# Reshaping a minibinder for a DUF1493 family protein

The target is a DUF1493 family protein from Marixanthomonas spongiae, or possibly one domain of it: MNMKRDTIFKKIRELIIRERWEYDFVIKESTSLQDDLKIYGDDATDFLTKFCEEFNCKPKDFKFDDYFAPEPSWTDLFRKKKKYKSFTVLDLIKAAEKGTLT

The starting design is a helical minibinder of 92 residues: MKELEELKEEVIKASPNEKHFYLAVLGALIKQLSRQYAQKGEKEKVEELLKLSEKIQKSLLEHFGNSPEINYIFGQVFEHLGKMMIEAEKNN

The site consists mostly of target loops. Binder helix 2 lies against the target's K38, Y40 and the stretch from E71 to L77, while binder helix 4 meets the target's R20, W21 and D43. All structures here are modeled, and every verdict on binding is a prediction drawn from them, not a measurement.

Each design modifies the running best, initially the starting sequence. Replacements are always in the binder, and target residues are marked as such.

## Design 1: K31→R

K31, on helix 2, only grazes target E71. When K31→R is introduced, predicted binding holds about steady. Arginine forms a salt bridge with that glutamate, but the pairing brings no clear advantage, so the starting design stays.

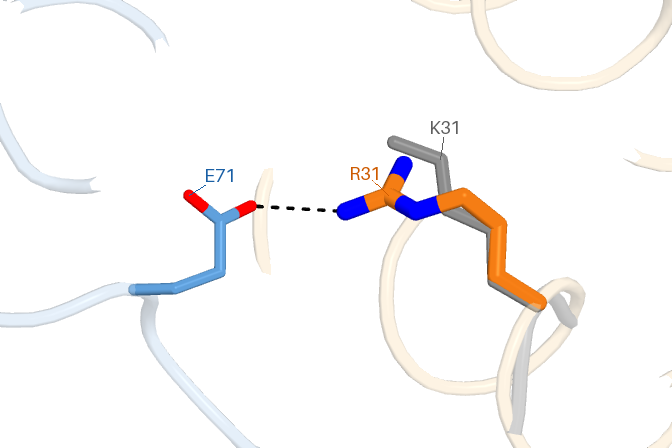
K31→R beside target E71, with the old side chain gray, the new one orange and the target blue. In every panel, a dashed line is a polar contact in that particular model; the text goes by what most predictions agree on, which may be fewer bonds.

## Design 2: V25→N/A28→Y

On helix 2, V25 rests against target W74 and L77, and A28 brushes target P72. With V25→N/A28→Y, predicted affinity falls sharply. No reliable bound arrangement emerges, and the pair is dropped. Asparagine may be too polar for those greasy neighbors, or tyrosine too large for alanine's space.

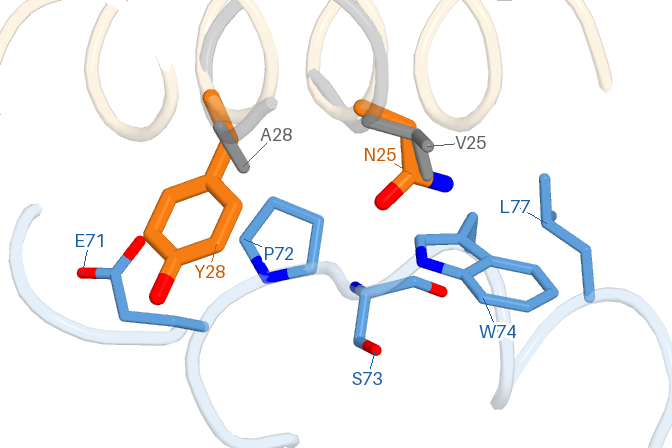
V25→N/A28→Y with target E71, P72, S73, W74 and L77.

## Design 3: A28→S/K31→R/E69→D

A28 and K31 lightly touch target P72 and E71, respectively, while E69 on helix 4 leans on target W21. Owing to A28→S/K31→R/E69→D, the modeled complex strengthens, and this becomes the running best.

S28 hydrogen-bonds to the backbone of target P72, R31 forms a salt bridge with target E71, and D69 stays against target W21. Serine, which adds a hydroxyl with little bulk, is a plausible contributor, since K31→R alone changes little. Its effect cannot be separated from that of its companions, though.

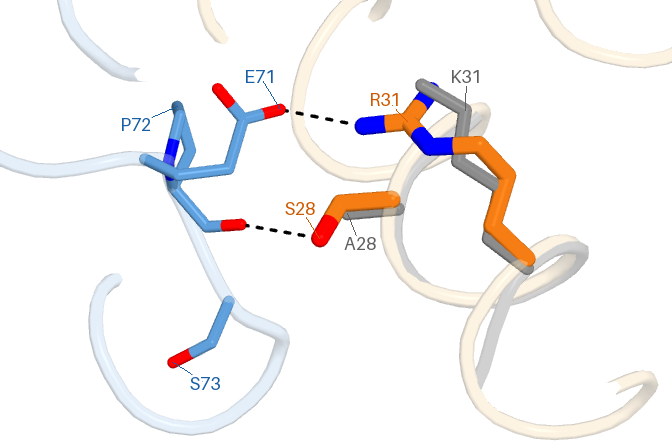
A28→S/K31→R with target E71, P72 and S73.

## Design 4: F21→K

F21, on helix 2, lies against target L77. F21→K greatly weakens predicted binding and is rejected. The binder's placement becomes uncertain, but a likely cause is that a charged amine makes a poor partner for leucine.

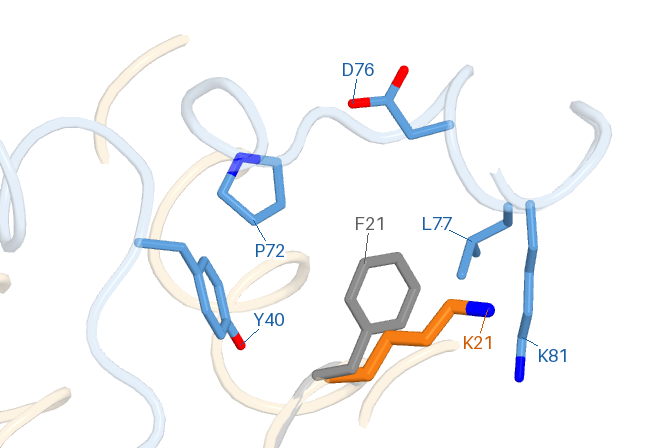
F21→K laid onto the earlier pose, with target Y40, P72, D76, L77 and K81.

## Design 5: L7→F/V25→L/R31→D

L7, on helix 1, and V25 both touch target W74. V25 also meets target L77, and R31 pairs with target E71. When L7→F/V25→L/R31→D is applied, binding is expected to weaken severely, so the set is discarded. There is no dependable model of the complex. The larger side chains may crowd the tryptophan, and aspartate may repel the glutamate.

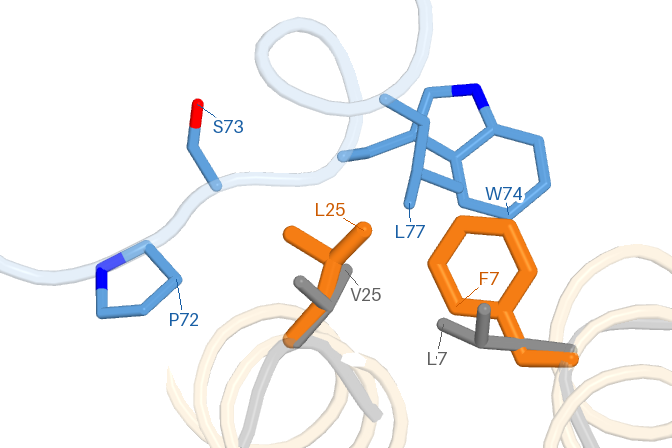
L7→F/V25→L laid onto the earlier pose, with target P72, S73, W74 and L77.

## Design 6: E18→H

E18, on helix 2, makes only glancing contact with target K81. Taken on its own, E18→H appears strongly to disfavor binding in the prediction, and E18 stays. The variant has no well-defined docking. Lost charge attraction might matter, but so faint a contact does not explain so large a drop.

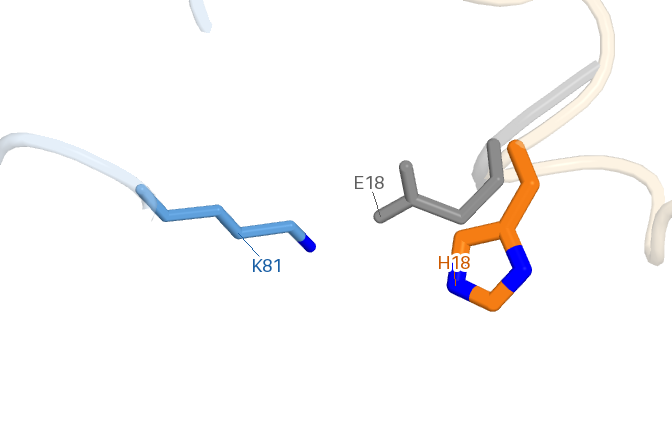
E18→H laid onto the earlier pose, beside target K81.

## Design 7: S28→D

S28 hydrogen-bonds to the backbone of target P72. When S28→D enters the running best, predicted binding declines steeply, so serine is retained. The bound geometry is unresolved. Aspartate normally cannot donate a hydrogen bond, and it probably brings an unwelcome negative charge near target E71.

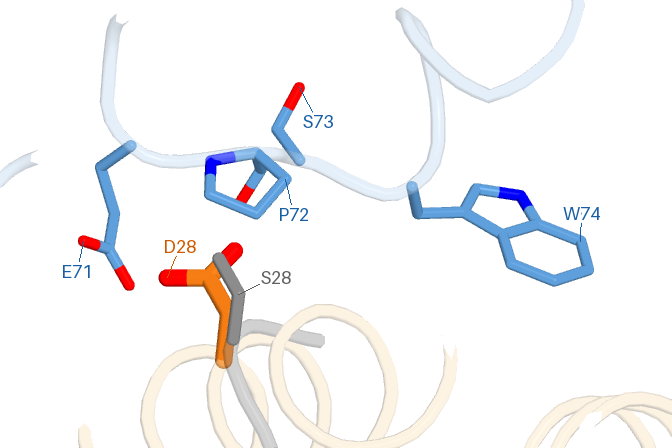
S28→D with target E71, P72, S73 and W74.

## Design 8: E3→R/L7→D/R31→I

E3 and L7, on helix 1, both sit against target W74, and R31 pairs with target E71. With E3→R/L7→D/R31→I, affinity is expected to decrease greatly, and none is kept. No convincing complex forms. Possible costs include a charge replacing leucine beside the tryptophan and the loss of the salt bridge.

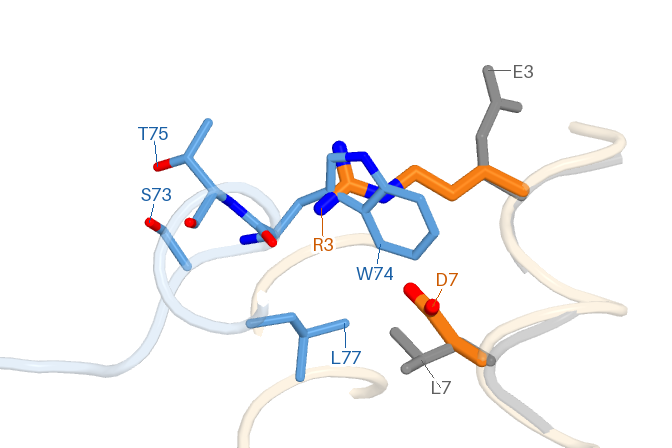
E3→R/L7→D laid onto the earlier pose, with target S73, W74, T75 and L77.

## Design 9: E3→D/V25→D/Y72→K

E3 touches target W74, and V25 touches target W74 and L77. Y72, on helix 4, nestles among target R20, W21 and D43, hydrogen-bonding to the arginine and aspartate. Owing to E3→D/V25→D/Y72→K, the modeled complex weakens drastically, and the running best stands. The new contacts are uncertain, but lysine is unlikely to reproduce tyrosine's ring and hydroxyl, and D25 would put a charge in a hydrophobic patch.

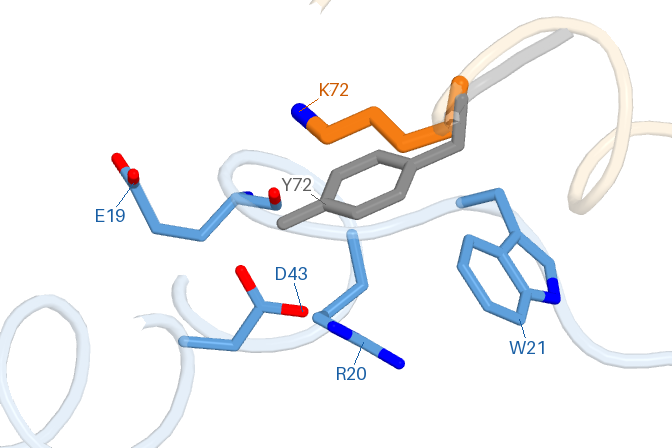
Y72→K laid onto the earlier pose, with target E19, R20, W21 and D43.

## Design 10: E3→F/L29→Y/D69→W

E3 and helix 2's L29 contact target W74, while D69 contacts target W21. E3→F/L29→Y/D69→W severely weakens predicted binding and is set aside. The binder finds no clear seat. Aromatic rings can stack with tryptophan, but these may lack the room or the angle.

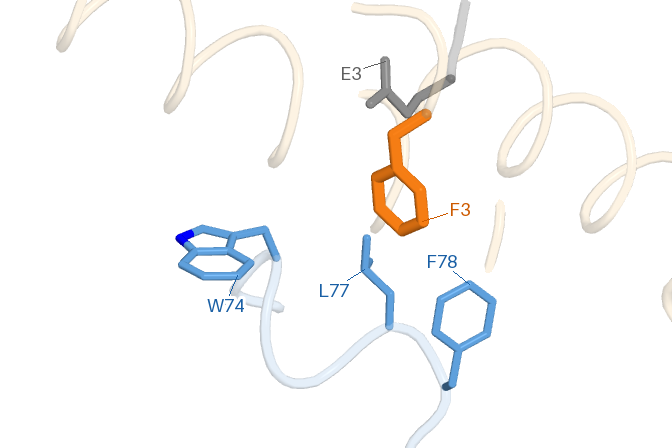
E3→F with target W74, L77 and F78.

## Design 11: E3→D/F21→M/R31→Y

E3, F21 and R31 meet target W74, L77 and E71, respectively. When E3→D/F21→M/R31→Y is applied, binding is predicted to weaken greatly, and nothing carries forward. The modeled placement is unreliable. Tyrosine cannot form arginine's salt bridge, although the shorter D3 or the flexible M21 could also be responsible.

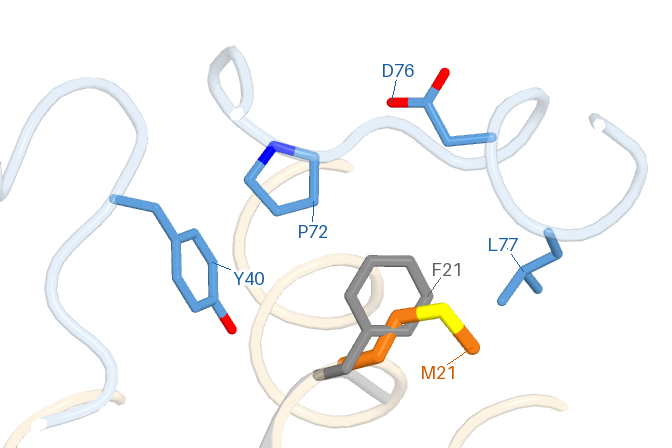
F21→M laid onto the earlier pose, with target Y40, P72, D76 and L77.

## Design 12: E3→V/H20→Q

E3 lies beside target W74, and H20, on helix 2, fits against target W21, K38 and Y40. Taken as a pair, E3→V/H20→Q appears heavily to disfavor modeled binding and is dropped. No trustworthy interface remains to inspect. Histidine's flat ring may suit its aromatic neighbors better than glutamine does, but neither replacement is tested alone.

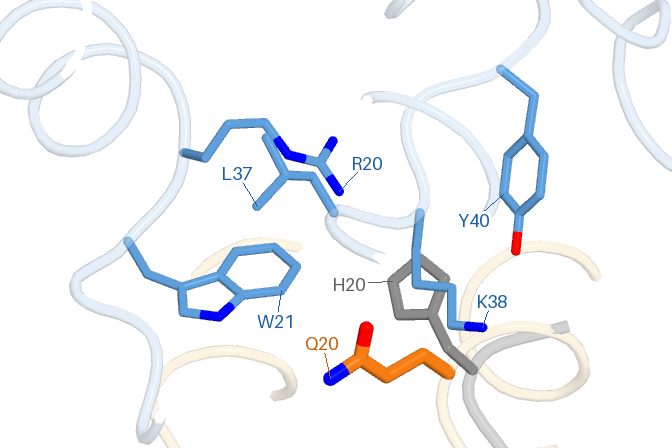
H20→Q with target R20, W21, L37, K38 and Y40.

## Design 13: L7→R/A24→I/V25→Y

L7 touches target W74, A24 on helix 2 skims target Y40 and P72, and V25 meets target W74 and L77. When L7→R/A24→I/V25→Y is introduced, predicted binding declines sharply, leaving the running best unchanged. The docking is ambiguous. Extra bulk at adjacent positions may hold helix 2 off the target, or arginine may substitute poorly for leucine.

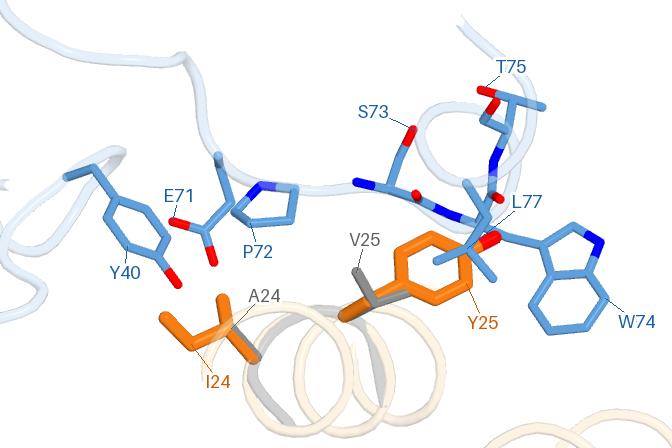
A24→I/V25→Y laid onto the earlier pose, with target Y40, E71, P72, S73, W74, T75 and L77.

## Design 14: H20→L/V25→L/Q76→H

H20 contacts target W21, K38 and Y40, and V25 contacts target W74 and L77. Q76, on helix 4, hydrogen-bonds to target D43. With H20→L/V25→L/Q76→H, computed affinity plunges, and the set is rejected. No settled complex emerges. Losing the ring at 20, crowding at 25 or disturbing the hydrogen bond could each contribute.

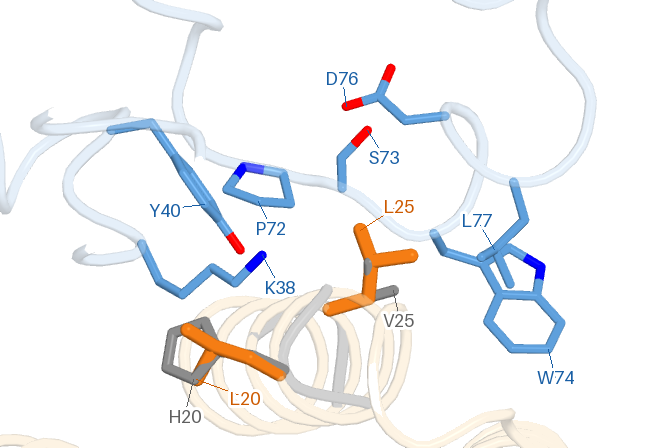
H20→L/V25→L laid onto the earlier pose, with target K38, Y40, P72, S73, W74, D76 and L77.

## Design 15: F21→L/D69→E

F21 rests on target L77, and D69 on target W21. Owing to F21→L/D69→E, the modeled complex strengthens, giving a new running best.

L21 still touches target L77 and now reaches target P72, as does V25. E69, the starting residue restored, remains against target W21. Leucine keeps the hydrophobic character that lysine lacks here, and its smaller size may let helix 2 settle against the proline. The replacement at 69 may share the credit.

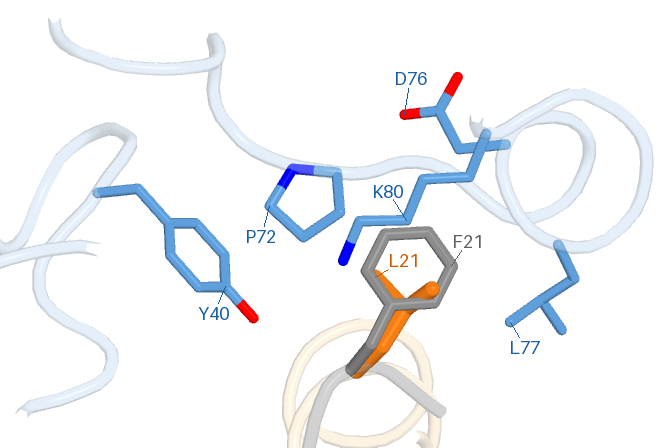
F21→L with target Y40, P72, D76, L77 and K80.

## Design 16: L29→K

In the new running best, L29 only brushes target W74. L29→K greatly weakens predicted binding, so leucine stays. Lysine makes no consistent contact with the target. That small loss hardly explains the result, and leucine may also help support the binder's own fold.

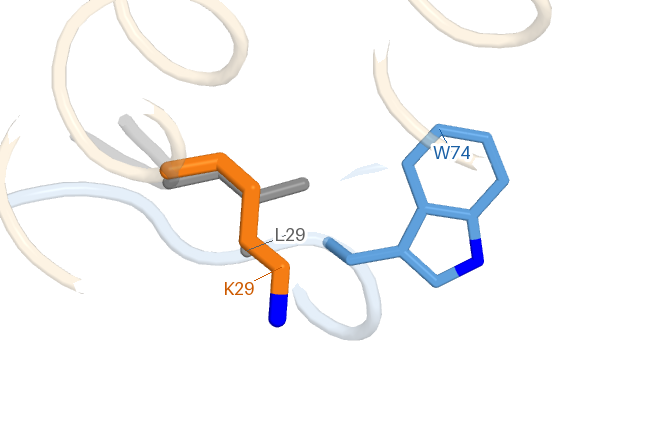
L29→K beside target W74.

## Design 17: A24→K

A24 sits just within reach of target Y40 and P72. When A24→K is applied, binding is expected to strengthen greatly, and this becomes the running best.

K24 lies along target Y40 and P72, hydrogen-bonds to that tyrosine's backbone, and forms salt bridges with target D43 and E71. S28 shifts its hydrogen bond from target P72 to target E71, while V25 loses contact with target W74. Lysine probably fits because its slender hydrocarbon stem can pass the rings and deliver a positive charge to acids beyond alanine's reach.

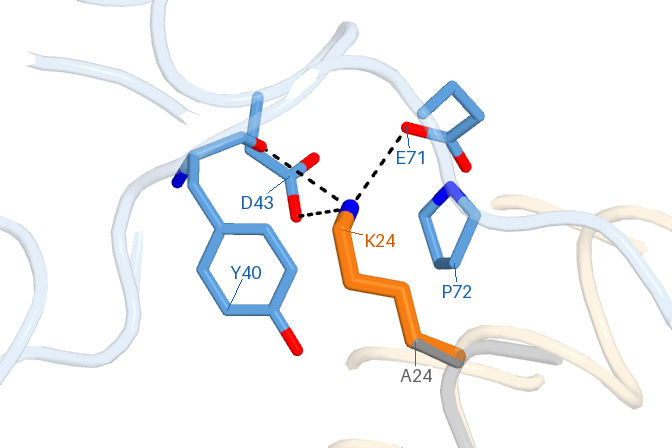
A24→K with target Y40, D43, E71 and P72.

## Design 18: E6→D/L21→N/E69→R

E6, on helix 1, grazes target W74. L21 lies against target P72 and L77, and E69 against target W21. Taken together, E6→D/L21→N/E69→R appears to disfavor binding in the model and is not kept.

D6 and R69 keep their predecessors' contacts, while N21 trades hydrophobic packing for a hydrogen bond to target Y40. V25 regains target W74, but K24 loses its bond to the backbone of target Y40, and Y72 no longer sits snugly against target D43. The gains probably fail to repay these losses, though no single replacement can be blamed.

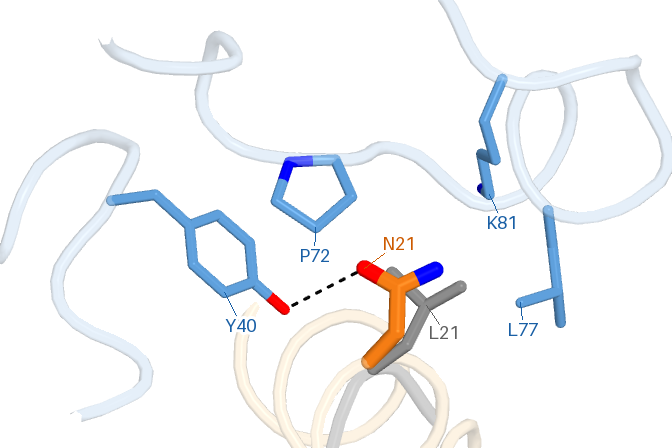
L21→N with target Y40, P72, L77 and K81.

## Design 19: E5→L

E5, on helix 1, has no lasting contact with the target. When E5→L is introduced, predicted binding holds roughly steady, and the running best stays. Leucine does not engage the target either, which likely explains the indifference.

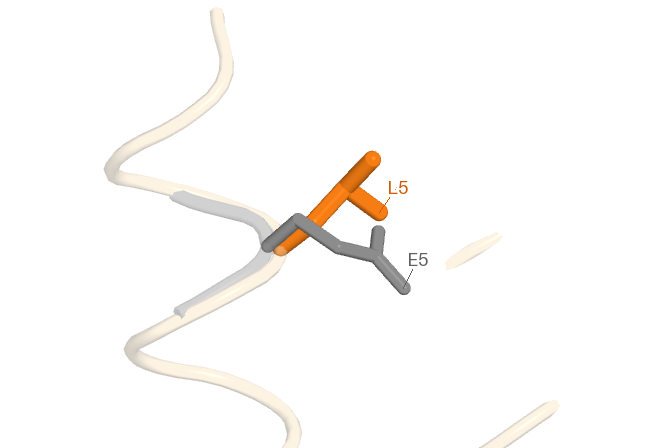
E5→L, with no target residue close enough to be drawn.

## The overall best

Design 17 is the overall best, with far stronger predicted binding than the start and a confidently modeled interface. It carries F21→L/A24→K/A28→S/K31→R.

Its sequence is: MKELEELKEEVIKASPNEKHLYLKVLGSLIRQLSRQYAQKGEKEKVEELLKLSEKIQKSLLEHFGNSPEINYIFGQVFEHLGKMMIEAEKNN

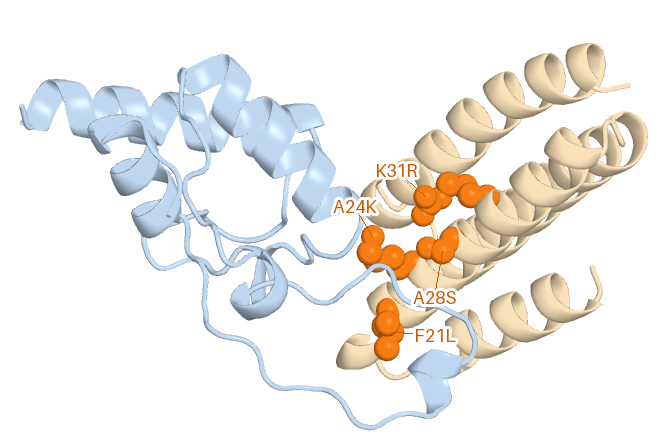
The final complex, with the target pale blue, the binder pale orange and side chains that differ from the start as orange spheres.

## What this target wants

The predictions favor positive charge on helix 2, facing the target's acids. The clearest case is lysine at 24, which links target D43 and E71. A small hydrogen-bond donor, serine, suits 28. R31 ends up paired with target D42 and E71, although it is about neutral when introduced alone.

Alongside these, the models favor modestly sized hydrophobic residues: L21 and V25 against target P72 and L77. The retained interface includes Y22 against target L77, H20 against target K38 and Y40, and E3 and L7 against target W74. On helix 4, P68, E69 and Y72 meet target W21, while Y72 hydrogen-bonds to target R20 and joins Q76 in bonding to target D43. These retained positions are changed only in combinations or not at all, so their individual needs are less certain.

The predictions argue most directly against lysine at 21 or 29, aspartate at 28 and histidine at 18. More tentatively, they discourage bulky or polar residues at 25. Even a light contact deserves attention, since predicted binding falls sharply with the single replacements at 18 and 29 and rises sharply with the one at 24.